Designing a minibinder against a four helix bundle protein from a Gemmatimonadota bacterium

Target sequence: MAPYERFAAWKECHALAIRVYKVTVGFPKHELYGLTSQIRRAAFSAAVNIVEGSSRRGSTEFRRFLDIALGSLSEVGYILRFARELELLNPSEWKELNDRQQRARYLTWKLYESVSRHTKSFTALDRPRPPSTA

Starting binder: MNLTGKTVEVKVKDKKGKYVILEFQIVNVKEEKDGTLELISIALSEENLSKVPQEKPTPATLTIDGKIYEAYVLIDDDLAFAKYVRQIQ

Modelled complex:
Amino acid sequence: MAPYERFAAWKECHALAIRVYKVTVGFPKHELYGLTSQIRRAAFSAAVNIVEGSSRRGSTEFRRFLDIALGSLSEVGYILRFARELELLNPSEWKELNDRQQRARYLTWKLYESVSRHTKSFTALDRPRPPSTA
Amino acid sequence: MNLTGKTVEVKVKDKKGKYVILEFQIVNVKEEKDGTLELISIALSEENLSKVPQEKPTPATLTIDGKIYEAYVLIDDDLAFAKYVRQIQ
């Protein structure tokens, strides 16, 4: 099991992306290069950026990729509402995907805030590193 | 050296001043210019998590693959951020 798989944020973003792909199979063919393409890319991007950020070096990079993931999730949220208004989603599909997007966004934001807070807390130390034993 | 995926045992004082051991899996590693490491880890167990100070850095002893390190550790819910990680044994 890869370490990023333990993040609840990743689990929800991954599940959201899978469901977006499956539900959008039912979108009209003329949306293949429109809304279908746009929402699939945004949902996949959220999950991928969590993976990318976790594999980069250090909390600054992780935070940066989490911020990108949050932007992608905001894009998914908007496209879902737009698709609902165009009646491309039935009520059950809308409720499922909207609930998933909200959970994924909340968990990703919580992870982002935790990573962001870390730098401020360490800056408050009198010493920038533990005493050497050498 | 890539520590990602390895288990880290964090020995730290709880709120009552007694040592407890917490187990995390290392998710992210950065080597700083001064030769110390920065680690981001996620808890493998909820055991003792509620006993330790949260959201402030605390001196700790880390064990990774039988090697012993000193560090400052910030525990935030199920996440551990370690900075100034330096091997001592």

All structures and outcomes here are computed predictions, and none has been confirmed by experiment.

Step 1. Is predicted binding impaired by the binder mutation L74Y? Result: Not at all; it's enhanced. On strand 5, leucine rests against target H118 and F122. Tyrosine keeps both and reaches R117 and S121 on the same helix, so broader coverage probably explains the gain. This design becomes the incumbent, the best so far and the base for further mutations.

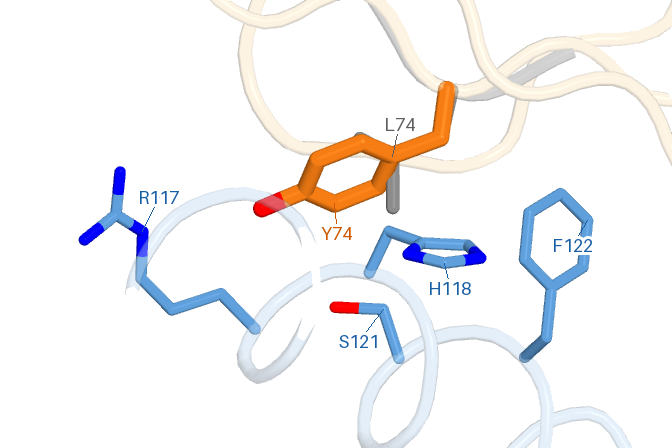
L74Y with target R117, H118, S121 and F122, showing the old side chain in gray, the new in orange and target residues in blue. Throughout, dashed lines are the polar contacts of just the one model drawn; some don't hold up in repeat predictions, and the text doesn't count them.

Step 2. Any predicted binding penalty from I42T, P59E and Y84K? Result: Yes, a large one. Binder T42 still meets target R6 and F7, but position 59 loses target P131, and position 84 trades target F122 and P128 for a graze of D126. Lost nonpolar packing may be responsible, though no single mutation can be blamed. The incumbent stays.

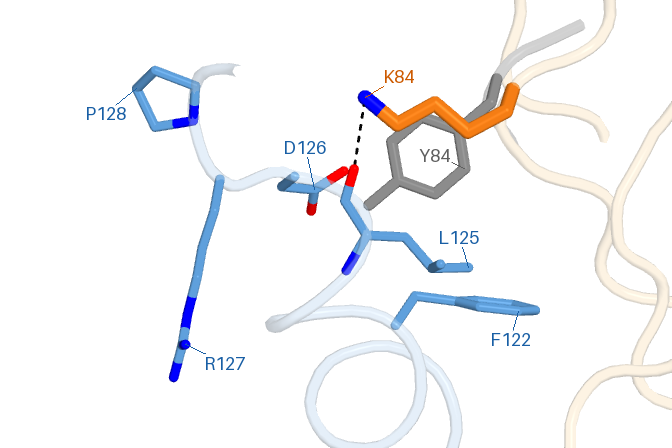
Y84K with target F122, L125, D126, R127 and P128.

Step 3. Will P57I let the binder engage the target more strongly? Result: No, about as strongly, by prediction. Either nonpolar side chain in this loop lies against target S121, F122 and L125. The incumbent keeps proline.

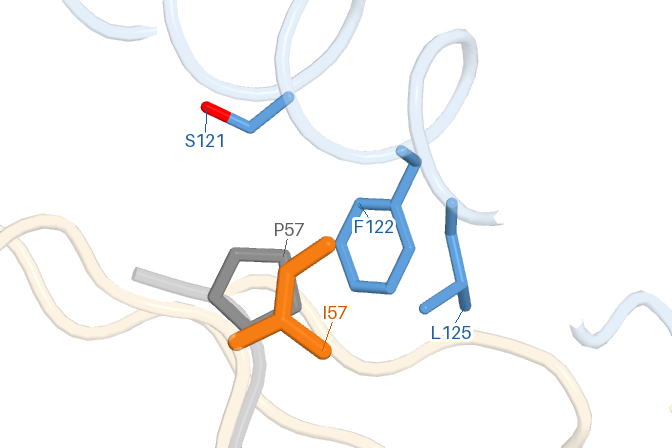
P57I with target S121, F122 and L125.

Step 4. Is modelled binding impaired by A60V? Result: Yes, impaired. On strand 4, alanine only brushes target P131, and valine only T133. The cost may be indirect: binder E55 loses its salt bridge to target R117, while binder P57 and Y72 lose target L125 and P128, respectively. Alanine stays.

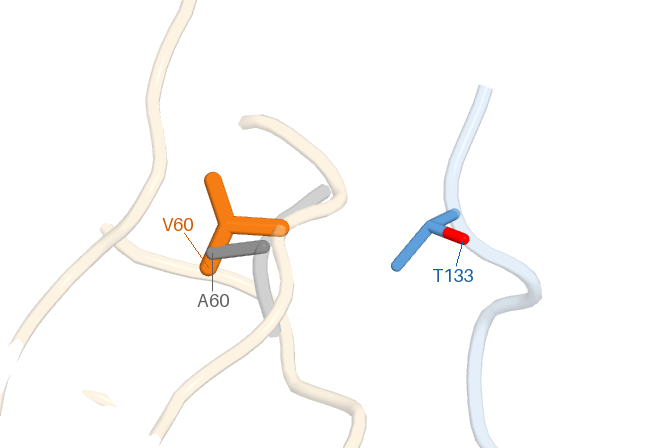
A60V with target T133.

Step 5. Any computed binding penalty from Y72E? Result: Yes, a heavy one. The strand 5 tyrosine contacts target F122, L125, P128 and P131 and hydrogen-bonds to the R129 backbone. Glutamate merely grazes F122, suggesting that a smaller, charged side chain cannot cover this largely nonpolar patch. The incumbent stands.

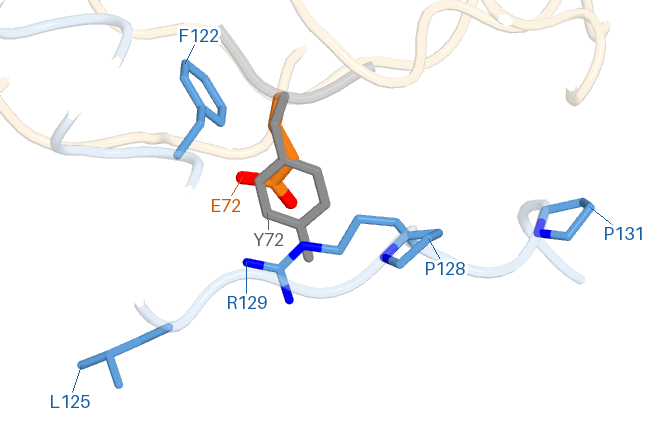
Y72E with target F122, L125, P128, R129 and P131.

Step 6. Will N28W, E38T and Y72Q let the binder engage the target more strongly? Result: No, far less strongly, as predicted here. In the incumbent, which stays, N28 on strand 2 hydrogen-bonds to the backbone of target S54, R56 and G58, and E38 on strand 3 to target S59. Both are replaced along with the binder's Y72 ring. The variant cannot be placed reliably, so its contacts and each mutation's share are unknown.

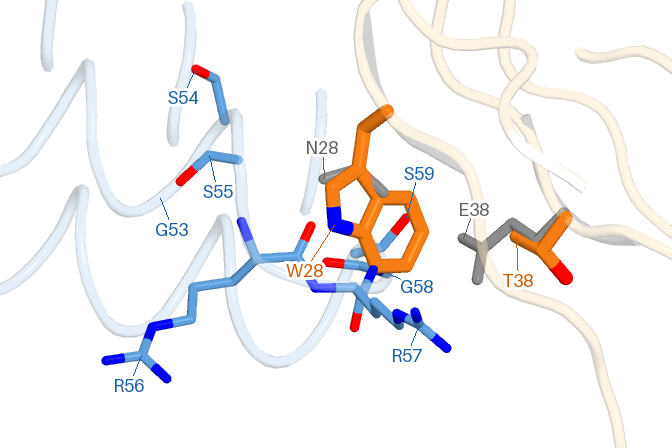
N28W and E38T, laid onto the earlier design's pose, with target G53 through S59.

Step 7. Is predicted binding impaired by I42T, D77E and K83R? Result: No, it's enhanced. On strand 3, T42 retains isoleucine's contacts with target R6 and F7. Loop position 77, previously without a steady partner, forms a salt bridge with target K110. On strand 6, lysine met only target F122, whereas arginine also lies against H118 and hydrogen-bonds to H118 and T119. The new polar contacts plausibly help, but the credit belongs to the group, and all three mutations enter the incumbent.

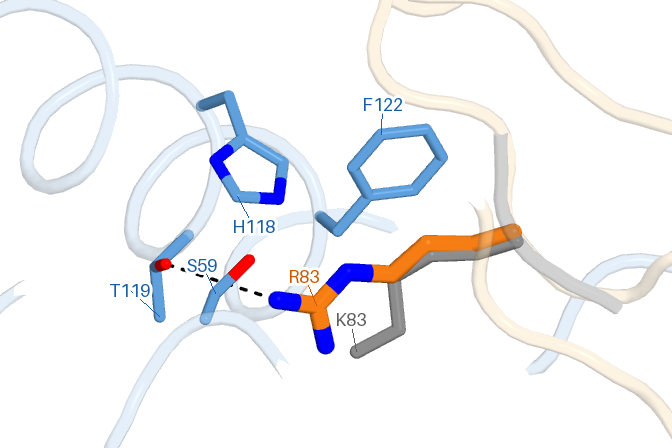
K83R with target S59, H118, T119 and F122.

Step 8. Any modelled binding penalty from P57I in this new incumbent? Result: None, and no bonus either. Isoleucine again matches proline's contacts with target S121, F122 and L125, and is not adopted.

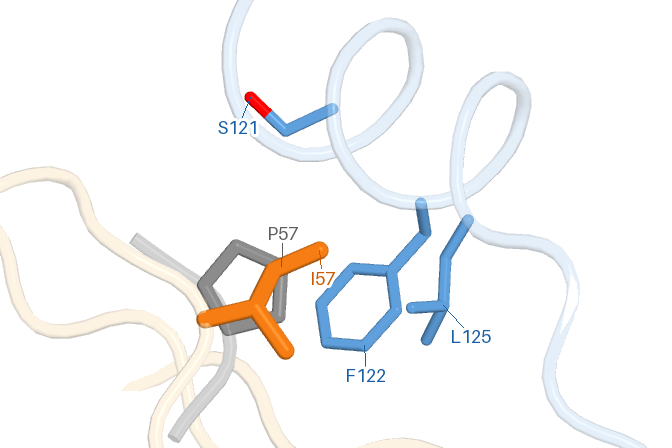
P57I alongside target S121, F122 and L125.

Step 9. Will A71W let the binder engage the target more strongly? Result: No, it is expected to engage less strongly. Alanine on strand 5 has no consistent target partner, while tryptophan reaches target P130. That added contact does not explain the decline. Alanine stays.

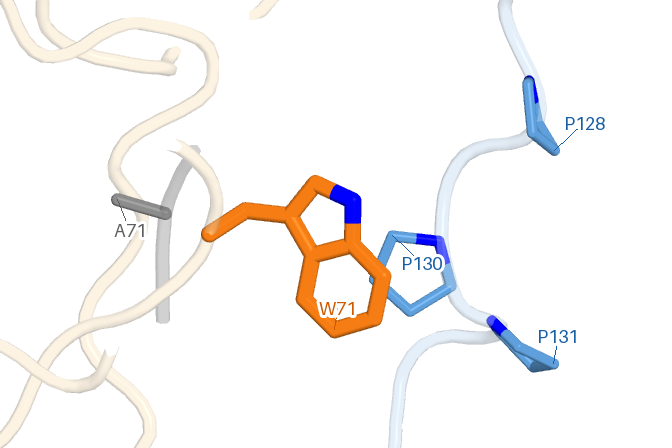
A71W with target P128, P130 and P131.

Step 10. Is computed binding impaired by F81Y? Result: No, it's preserved. Both rings, on strand 6, sit against target S114, V115 and H118. Tyrosine adds hydrogen bonds to S114 and the V115 backbone, perhaps only repaying the cost of removing its hydroxyl from water. The incumbent keeps phenylalanine.

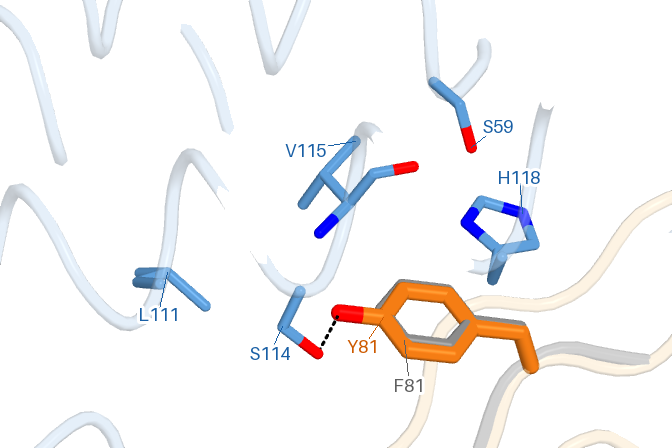
F81Y with target S59, L111, S114, V115 and H118.

Step 11. Any predicted binding penalty from A71I? Result: Yes, a large one. Neither residue makes lasting contact with the target, so the interface offers no explanation. Since tryptophan also fared worse, bulk here may disturb the binder's own structure. Alanine stays.

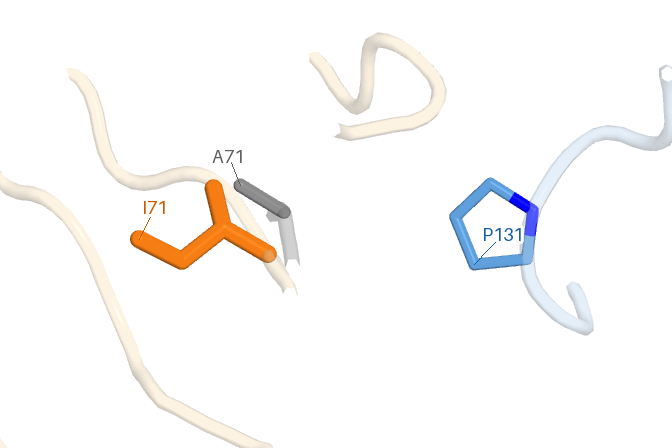
A71I with target P131.

Step 12. Will E55A, D76I and R86D let the binder engage the target more strongly? Result: No, less strongly, by prediction. Binder E55 in a loop and D76 on strand 5 both give up salt bridges to target R117, and position 76 also loses its hydrogen bond to target S114. Position 86 loses just a glancing touch of target P130. The missing charge pairs are a likely cause, though untested separately. The incumbent stands.

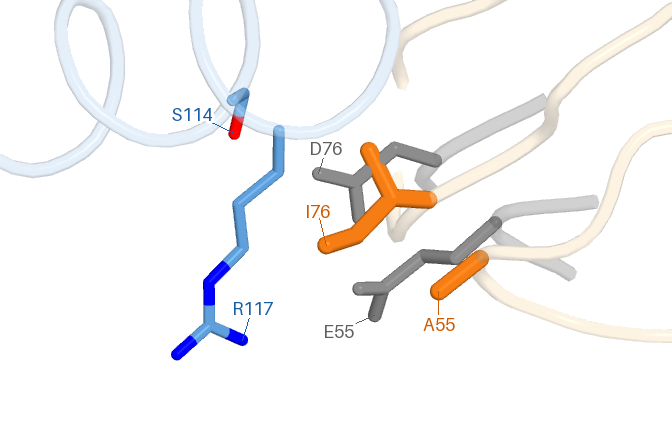
D76I and E55A with target S114 and R117.

Step 13. Is modelled binding impaired by R83M? Result: Yes, impaired. Methionine retains target F122 but loses the packing against H118 and the hydrogen bonds to H118 and T119. This single change suggests that arginine's polar head contributes, and arginine stays.

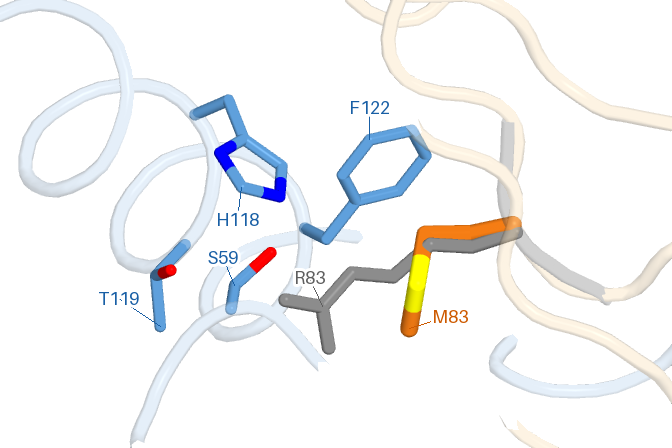
R83M with target S59, H118, T119 and F122.

Step 14. Any computed binding penalty from L44R, Y74L and E77D? Result: Yes, a severe one. Loop position 44, which only skimmed target R6, now puts a positive charge beside it. Position 74 loses target R117 and S121, while binder D77 keeps the bridge to target K110. Repulsion and reduced coverage may both contribute. The incumbent is unchanged.

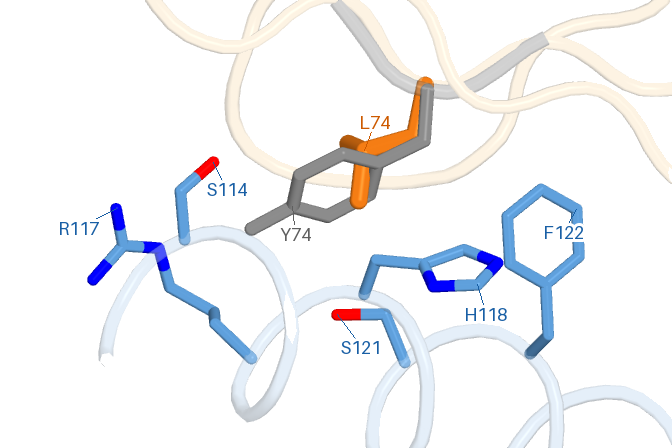
Y74L with target S114, R117, H118, S121 and F122.

Step 15. Will I40N let the binder engage the target more strongly? Result: No, predicted engagement is far weaker. On strand 3, isoleucine's contact with target F62 gives way to a hydrogen bond with S59, apparently a poor substitute for nonpolar packing. Binder Q25 also stops packing against target R6. Isoleucine stays.

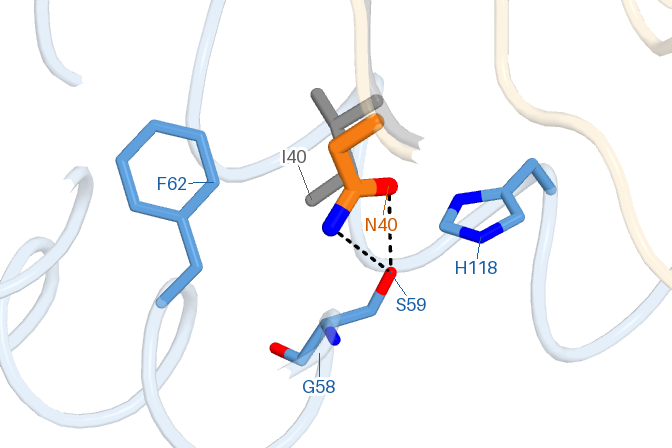
I40N with target G58, S59, F62 and H118.

Step 16. Is predicted binding impaired by Q25Y? Result: Not at all; it's enhanced. Glutamine on strand 2 touches and hydrogen-bonds to target R6. Tyrosine lies against target P3 and R6 and bonds to the M1 backbone, while binder T42 and the backbone of binder A43 pick up hydrogen bonds to R6. This wider network probably explains the gain, and Y25 joins the incumbent.

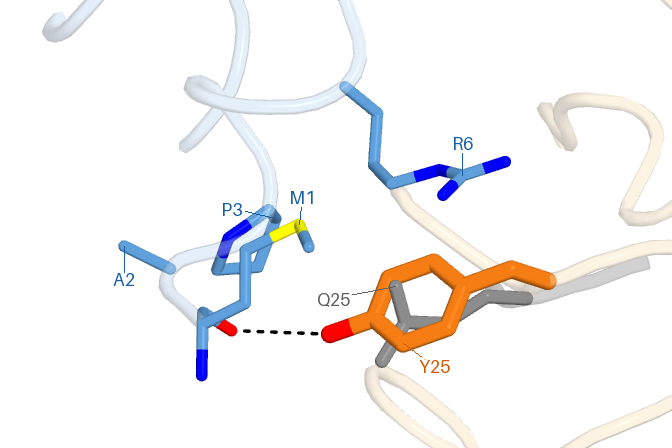
Q25Y with target M1, A2, P3 and R6.

Step 17. Any modelled binding penalty from I40M, E55L and F81K? Result: Yes, a large one. In the incumbent, I40 skims target G58, S59 and F62, binder E55 pairs with target R117, and binder F81 covers target S114, V115 and H118. Removing an acid and swapping a ring for a charge could both hurt, but without a dependable placement of the variant the cause is uncertain. The incumbent stays.

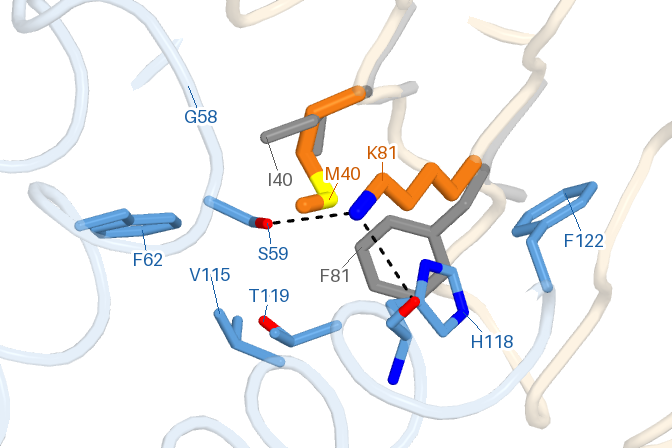
F81K and I40M with target G58, S59, F62, V115, H118, T119 and F122.

The best design carries Q25Y, I42T, L74Y, D77E and K83R. Its interface is confidently modelled, and its predicted binding is far better than that of the starting binder.

Final sequence: MNLTGKTVEVKVKDKKGKYVILEFYIVNVKEEKDGTLELISTALSEENLSKVPQEKPTPATLTIDGKIYEAYVYIDEDLAFARYVRQIQ

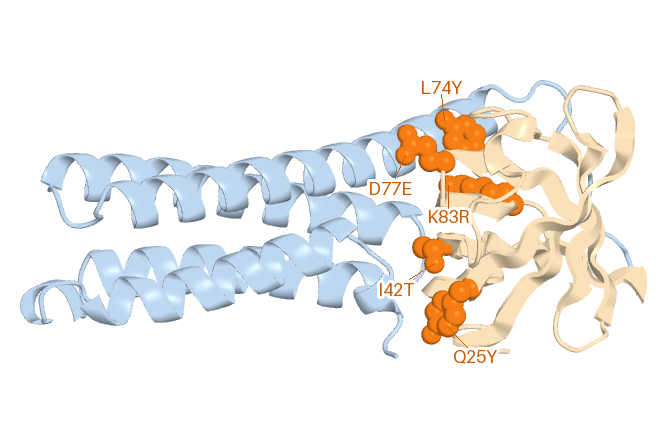
The final complex, with the target in pale blue, the binder in pale orange and side chains that differ from the start as orange spheres.

Against this target, the predictions favor aromatic side chains supported by polar contacts. They prefer tyrosine at binder position 25 for target P3 and R6, at 72 for target F122 and the following loop, and at 74 for the target helix from R117 to F122. Binder position 81 accepts phenylalanine or tyrosine, 57 accepts proline or isoleucine, and 40 does much better with isoleucine than asparagine.

Among polar contacts, the predictions favor binder R83 for target H118 and T119. Grouped mutations give weaker support for keeping binder N28 and E38 near target S54 through S59, acids at binder positions 55, 76 and 77 near target R117, S114 and K110, and the binder's Y84 ring against target F122 and P128.

The predictions argue against enlarging binder A60 or A71, replacing interface rings with charged side chains and, more tentatively, placing a positive charge beside target R6. An extra contact alone does not ensure better predicted binding.